Designing a minibinder against a Dorea amylophila acyltransferase

The target was an acyltransferase from Dorea amylophila, possibly just one domain of it. Its site comprised two strands, Asp4 to Thr9 and Asn24 to Ile29, with adjoining loops and the helical His22 and Lys23. All structures and outcomes here came from computational prediction and may not match real binding.

Target sequence: YIGDFHFRTSDSQISGSAISSHKNIHLEIGSNFRCNANCIINAGSRIKMGDDCLLAWNIMILDGDGHDIYLQNGTYNENISNIFIGTHVWICANSTILKGALISDNSVVGAGTIVSKKFEHRNVLIAGKNKIVKENVNWKD

Starting binder: QPIYIKLPKDWSLRLILSEEDGKWDAKLSLTSKSGESVDAEVESAGTASEALRAVLRKMAKEFLKKIGAPFEVFD

Structure prediction before any mutation:
């Protein structure tokens, strides 16, 4: 099955910074991608998903903040950072994947989870807010 | 405004949106597990969203023509 997902691009760009005046937005989704209702993928730089990923309901994948955030010293806080999701990842209902996230192969993102950090170990269960709660997991349809 | 797509089983998607001087190009490729590929591109759209919508609608036509199966796109 291939479920519905919707895709948006971010039109925001950091102007006047050291960032290039050219914009490239990349979205890659591997084979056998499935999602249920109300899933949003909003790419402003790069979102890559491997093969056999499953999104449940009400998933948001956002690689940017939408607006610039300035630090006290006047430099930009990074508004946009790439998202990488490996092969055979299950993202459970009401979860949010934010800029800079990395989710490695065969992992599960528990329902209602926020991921904004890099999880380089495969086969983990991530829950709550950036927390590994179990290792050496797998999943099946 | 989001756009909804249904990616066919066993097909992967690669999309590149590029901006230069306020104009947007879009390149979209769908590749099957067996290696078949359908490509669509759009040039000089006024916004990224316009480029995305245009390339997706073009892919819907090209995919049906070449593969004989739907690539569904709707607002």
């Amino acid at each position: 099955y291939i479920g519905d997902f919707h895709f948006r691009t971010s039109d925001s760009q950091i102007s006047g910074s050291a960032i290039s005046s050219h914009k490239n937005i990349h979205l890659e989704i591997g084979s056998n991608f499935r999602c249920n209702a109300n899933c949003i993928i909003n790419a402003g730089s790069r979102i890559k998903m491997g093969d056999d990923c499953l999104l449940a309901w009400n998933i948001m994948i956002l690689d940017g903040d939408g607006h610039d955030i300035y630090l006290q010293n006047g430099t930009y806080n990074e508004n946009i950072s790439n998202i990488f999701i490996g092969t055979h990842v299950w993202i459970c209902a009401n979860s949010t994947i934010l800029k800079g996230a990395l989710i490695s192969d065969n992992s599960v993102v528990g329902a209602g989870t926020i991921v904004s950090k890099k999880f380089e170990h495969r086969n983990v269960l991530i829950a709550g807010k950036n927390k590994i709660v179990k290792e050496n997991v797998n999943w099946k349809d | 405004q989001p756009i909804y797509i249904k990616l066919p089983k066993d097909w992967s998607l690669r999309l590149i949106l590029s901006e230069e001087d306020g104009k947007w190009d879009a390149k979209l490729s769908l590749t099957s597990k067996s290696g078949e590929s359908v490509d669509a591109e759009v040039e000089s759209a006024g916004t990224a969203s316009e480029a995305l919508r245009a390339v997706l609608r073009k892919m819907a036509k090209e995919f049906l023509k070449k593969i004989g199966a739907p690539f569904e796109v709707f607002d």

The 75-residue binder was modelled with its first two strands lying along those of the target. Each mutant was built on and compared with the working design, the best so far.

The first mutant changed binder isoleucine 3 to leucine, leucine 13 to methionine and glutamate 19 to leucine. The old residues made backbone hydrogen bonds to target Phe7, Ile29 and Lys23, respectively. All told, this variant was predicted to bind far more weakly. It had no reliable placement, leaving the cause unclear.

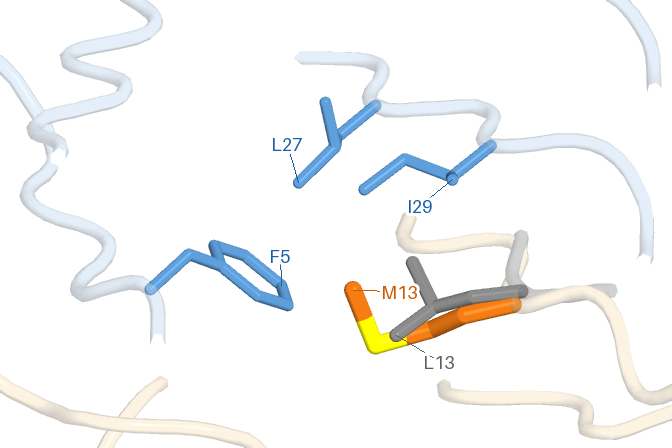
Leucine 13 to methionine, overlaid on the earlier pose near target Leu27 and Ile29, with the old side chain gray, the new orange and target residues blue. Dashes in these pictures mark polar contacts in a single prediction; only those that persist from model to model count as bonds in the text.

Binder lysine 9, a loop residue that grazed target Asn32, was changed to arginine. If this change were made, binding would probably be improved, so it entered the working design. Arginine hydrogen-bonded to Asn32, including backbone to backbone, which likely outweighed the like charge of nearby target Arg34.

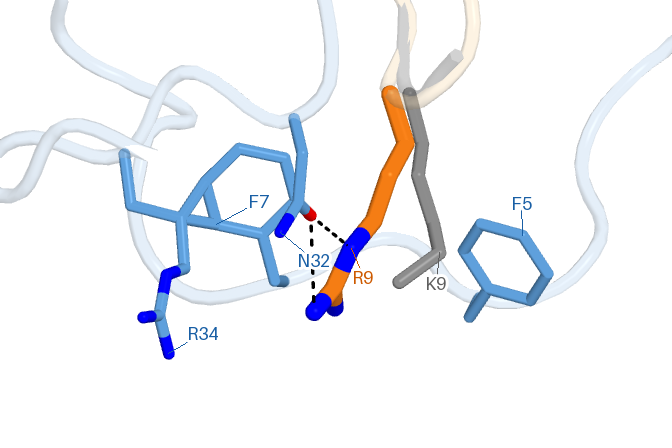
Lysine 9 to arginine, near target Asn32 and Arg34.

Next came binder leucine 7 to phenylalanine, leucine 17 to asparagine and glutamate 36 to tyrosine. The leucines rested on target Ile29 and Ile25, respectively, while the glutamate had no lasting contact. The changes made predicted binding much weaker. No dependable pose emerged, though asparagine may have been too polar a partner for Ile25.

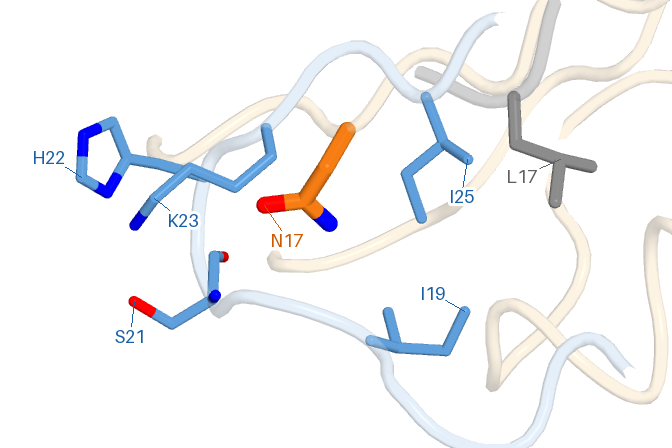
Leucine 17 to asparagine, overlaid on the earlier pose near target Ile25.

Another mutant changed binder isoleucine 3 to glutamine, lysine 6 to threonine, aspartate 10 to proline and serine 34 to valine. In the working design, the aspartate brushed target Ser31 and the others had no steady partner. Overall, the variant was expected to bind far more weakly. Contacts hardly changed, apart from binder Arg9 settling against target Arg34, and did not explain the loss.

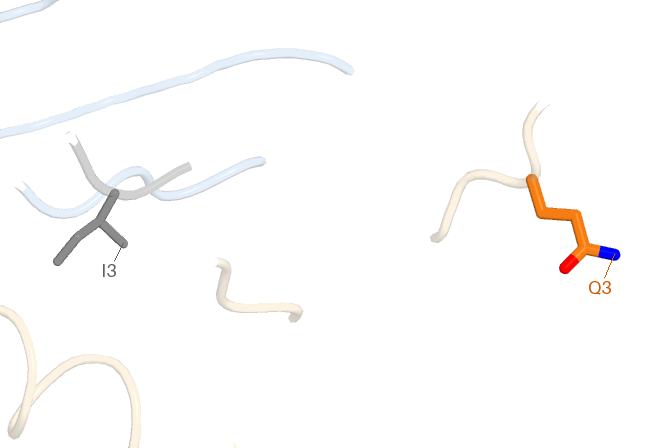
Isoleucine 3 to glutamine, with no target residue close enough to draw.

Binder lysine 6 to arginine was combined with serine 18 to glutamate and phenylalanine 74 to arginine. Only the serine reached the target, lightly, at Lys23 and Asn24. With these changes, binding would probably be improved, and all three were kept. Binder Arg6 formed a salt bridge with target Asp4, as did binder Glu19 with target Lys23. These charge pairs plausibly helped, although no single change could be credited.

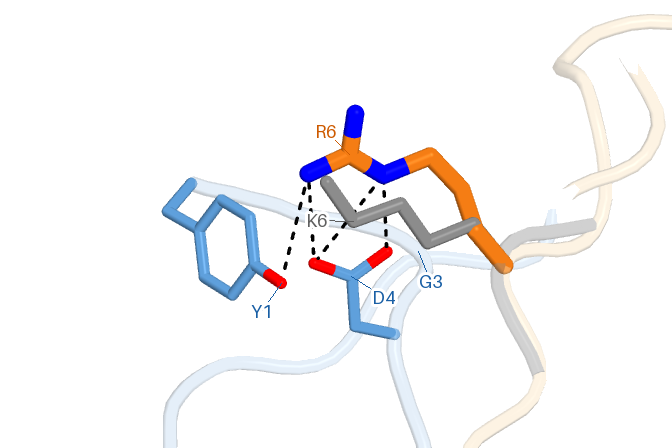
Lysine 6 to arginine, near target Gly3 and Asp4.

Binder isoleucine 5 was changed to tyrosine. It had nestled against target Phe5 and Phe7 and shared a backbone hydrogen bond with Phe5. The change made computed binding much weaker. Tyrosine still touched both rings but lost that bond, suggesting that its bulk pushed the strands apart.

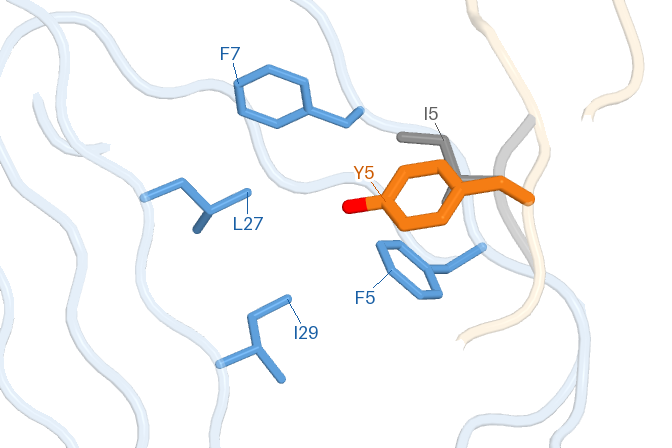
Isoleucine 5 to tyrosine, beside target Phe5 and Phe7.

The next changes were binder tyrosine 4 to histidine, tryptophan 11 to leucine and leucine 13 to phenylalanine. The tyrosine lay against target Asp4 and His6, the tryptophan skimmed the target's Gly30 to Asn32 loop, and the leucine met target Leu27 and Ile29. Altogether, this variant was predicted to bind far more weakly. Its position was uncertain, but a ring at binder position 13 may have crowded the interface.

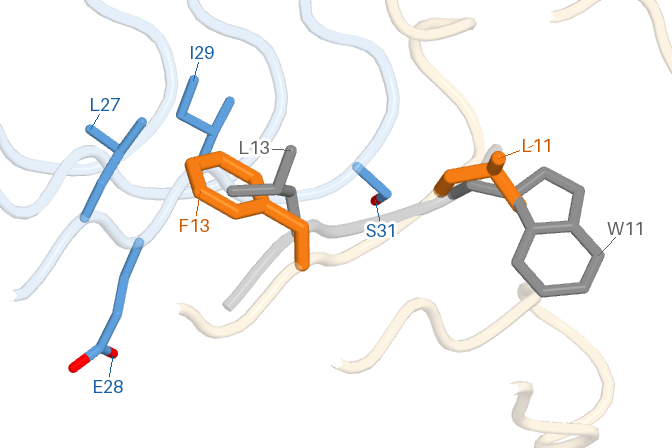
Leucine 13 to phenylalanine and tryptophan 11 to leucine, overlaid on the earlier pose near target Leu27, Ile29 and Ser31.

Binder arginine 6, the salt-bridge partner of target Asp4, was changed to phenylalanine. If this change were made, binding would probably be badly compromised. The ring still lay against Asp4, but the pose shifted, likely because a neutral side chain could not maintain the charge pair.

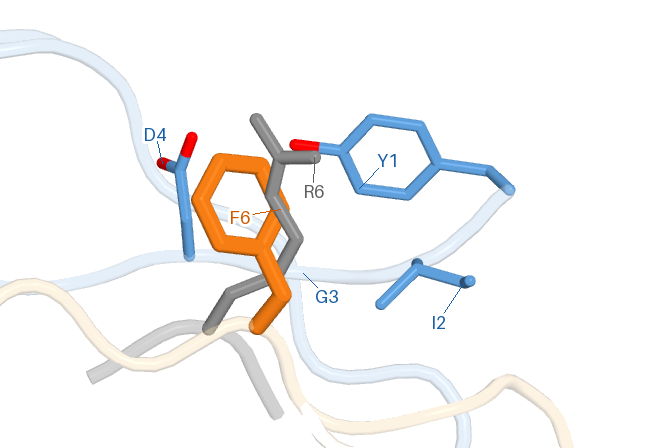
Arginine 6 to phenylalanine, near target Asp4.

Binder tryptophan 24, which covered target Lys23 and Ile25 from the third strand, was changed to glutamate. This made predicted binding much weaker. Glutamate found no steady partner despite the nearby lysine, the binder moved, and its Leu15 left target Leu27. The broad nonpolar ring had apparently steadied this end of the interface.

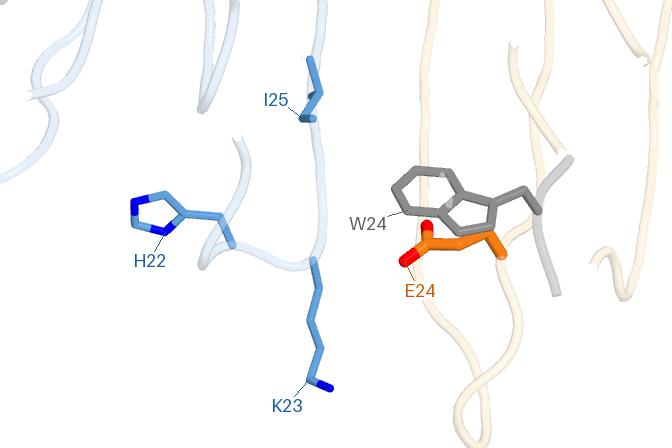
Tryptophan 24 to glutamate, near target Lys23 and Ile25.

Binder leucine 13 was then changed to serine. It had sat against target Leu27, with its backbone bonded to target Ile29. All told, the variant was expected to bind far more weakly. Serine hydrogen-bonded to target Ser31, and binder Leu15 took over the backbone bond to Ile29. The strand seemed to have slipped by two residues once its nonpolar anchor was gone.

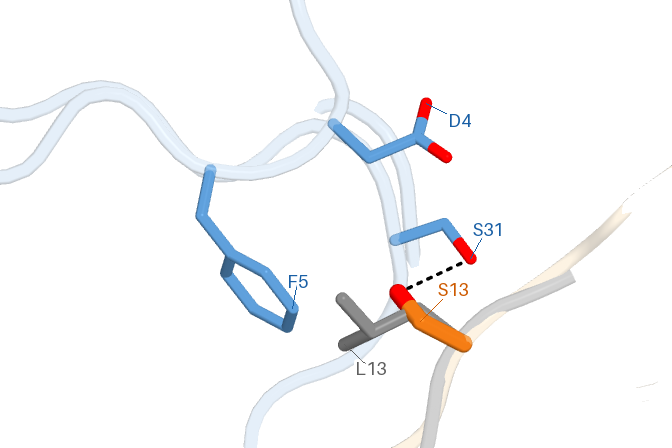
Leucine 13 to serine, near target Phe5 and Ser31.

Binder arginine 9 to leucine came with leucine 13 to tyrosine, leucine 17 to isoleucine and alanine 48 to leucine. Their main target partners had been Asn32, Leu27 and Ile25, respectively, with the alanine just reaching Thr9 and Asp11. Were these changes made, binding would probably be severely compromised. No trustworthy pose was found; lost hydrogen bonding and added bulk were both possible causes.

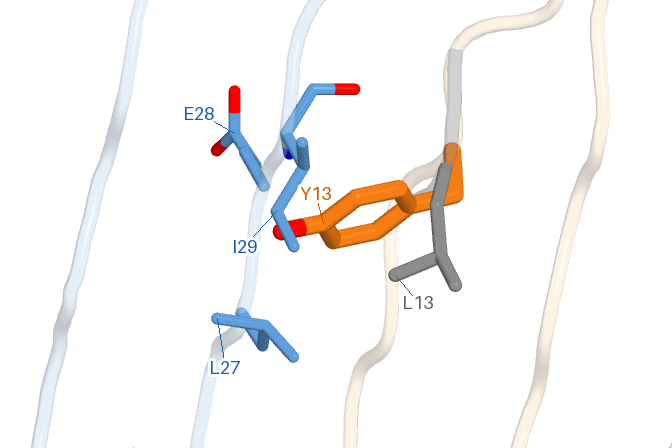
Leucine 13 to tyrosine, overlaid on the earlier pose near target Leu27 and Ile29.

Another mutant changed binder isoleucine 5 to glutamine, arginine 6 to lysine, leucine 17 to asparagine and arginine 74 to asparagine. The first three had engaged the target's Phe5 and Phe7, its Asp4, and its Thr9 and Ile25, respectively; the fourth had no stable contact. Together the changes made modelled binding much weaker. The pose shifted, the salt bridge to Asp4 vanished, and binder Asn17 kept only its backbone bond. Polar side chains probably suited the nonpolar patch poorly.

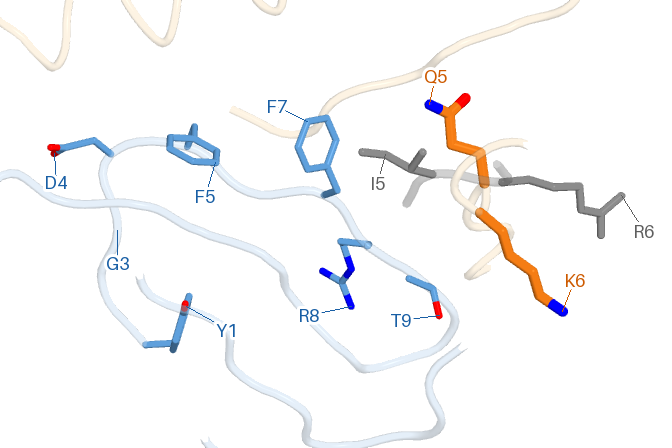
Isoleucine 5 to glutamine and arginine 6 to lysine, near target Asp4, Phe5, Phe7 and Arg8.

Binder proline 2 to valine was tried with arginine 6 to histidine and glutamate 19 to tyrosine. The proline leaned on target Arg8, and the others formed salt bridges with target Asp4 and Lys23. On the whole, the variant was predicted to bind far more weakly. It could not be placed with confidence, perhaps because both charge pairs were removed.

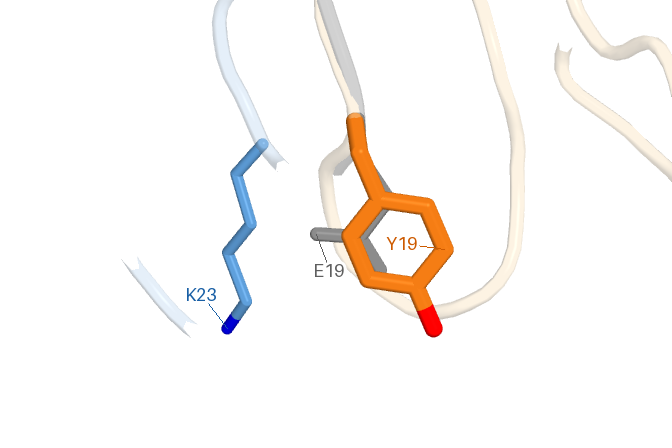
Glutamate 19 to tyrosine, overlaid on the earlier pose beside target Lys23.

Next were binder tyrosine 4 to arginine, leucine 7 to lysine, glutamate 18 to glutamine and leucine 52 to tyrosine. In order, the old residues touched the target's Asp4 and His6, its Gly3 and Ile29, its Lys23 and Asn24 (faintly), and its Phe7. If these changes were made, binding would probably be improved, and all four joined the working design. Binder Arg4 added a salt bridge to target Asp4. Binder Lys7 lay along target Ile29 and Phe33 and hydrogen-bonded to the Gly30 backbone, while binder Tyr52 spread across target Phe7, Arg8 and Thr9. Any of these could have contributed.

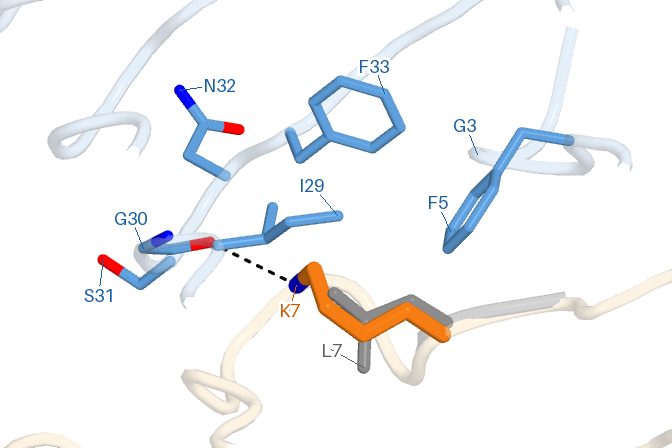
Leucine 7 to lysine, near target Ile29, Gly30 and Phe33.

Binder arginine 6 to phenylalanine was tested in this new setting, where Arg6 shared target Asp4 with binder Arg4. The change made predicted binding much weaker. The ring had no lasting contact and the pose moved, suggesting that Arg4 could not stand in for Arg6.

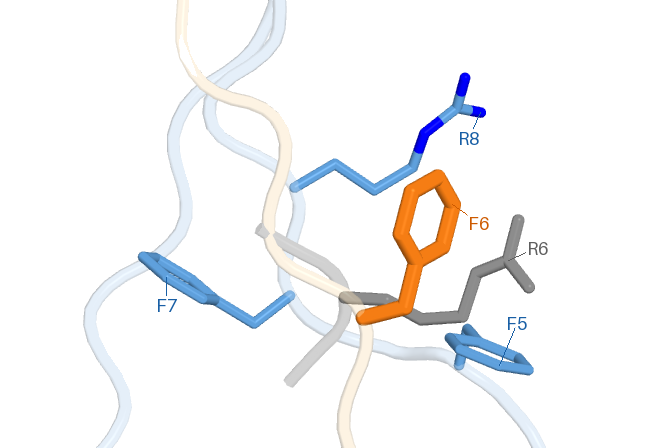
Arginine 6 to phenylalanine, near target Phe5, Phe7 and Arg8.

Binder arginine 9, which hydrogen-bonded to target Asn32 and lay against target Arg34, was changed to tryptophan. All told, the variant was computed to bind far more weakly. It lacked a reliable pose; presumably the rigid ring could not reproduce arginine's reach and hydrogen bonding.

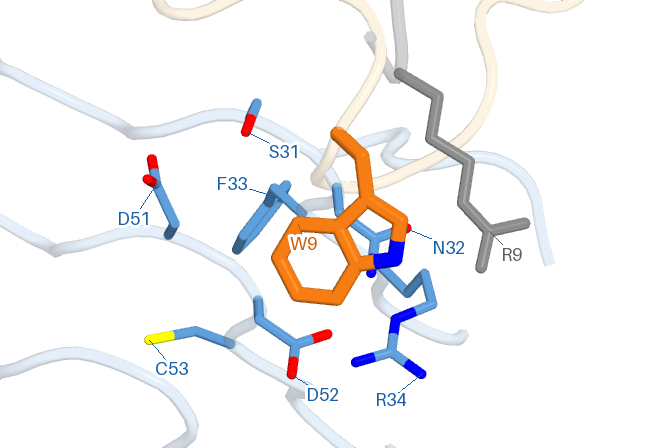
Arginine 9 to tryptophan, overlaid on the earlier pose near target Asn32 and Arg34.

Binder arginine 6 to methionine was combined with leucine 15 to lysine, isoleucine 16 to methionine and alanine 48 to serine. Their target partners had been Asp4, Phe7 and Leu27, His26, and marginally Thr9. With these changes, binding would probably be greatly compromised. No convincing pose resulted, possibly from losing a salt bridge and putting a charge against nonpolar residues.

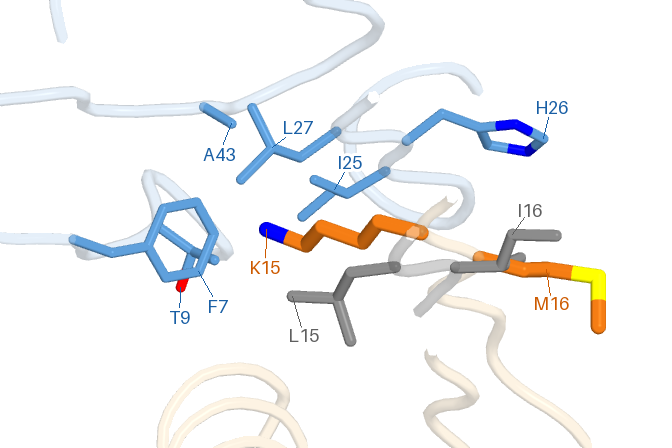
Leucine 15 to lysine and isoleucine 16 to methionine, overlaid on the earlier pose near target Phe7, His26 and Leu27.

The best design carried Arg4, Arg6, Lys7, Arg9, Gln18, Tyr52 and Arg74. Its interface was confidently modelled, and it was predicted to bind far more strongly than the start.

Final binder: QPIRIRKPRDWSLRLILQEEDGKWDAKLSLTSKSGESVDAEVESAGTASEAYRAVLRKMAKEFLKKIGAPFEVRD

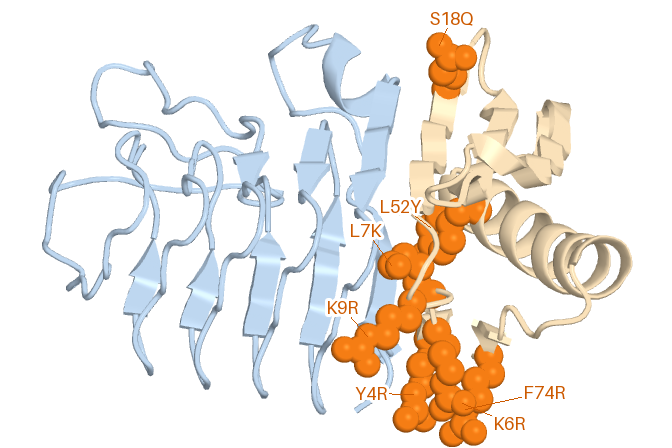
The final complex, with the target pale blue, the binder pale orange and side chains differing from the start as orange spheres.

The predictions favored backbone pairing with both target strands, backed by nonpolar side chains over target Phe5, Phe7, Ile25, Leu27 and Ile29: binder Ile5, Leu13 and Trp24, and less certainly Leu15 and Leu17. Around this core they favored binder Arg6 at target Asp4 and binder Arg9 at target Asn32. Binder Arg4, Lys7 and Tyr52 were supported only as a group, while binder Arg14 and Glu19 paired with target Glu28 and Lys23. The predictions argued against an aromatic ring at binder positions 5, 6 or 9, against a small polar residue at 13, and against trading the ring at 24 for an acidic side chain.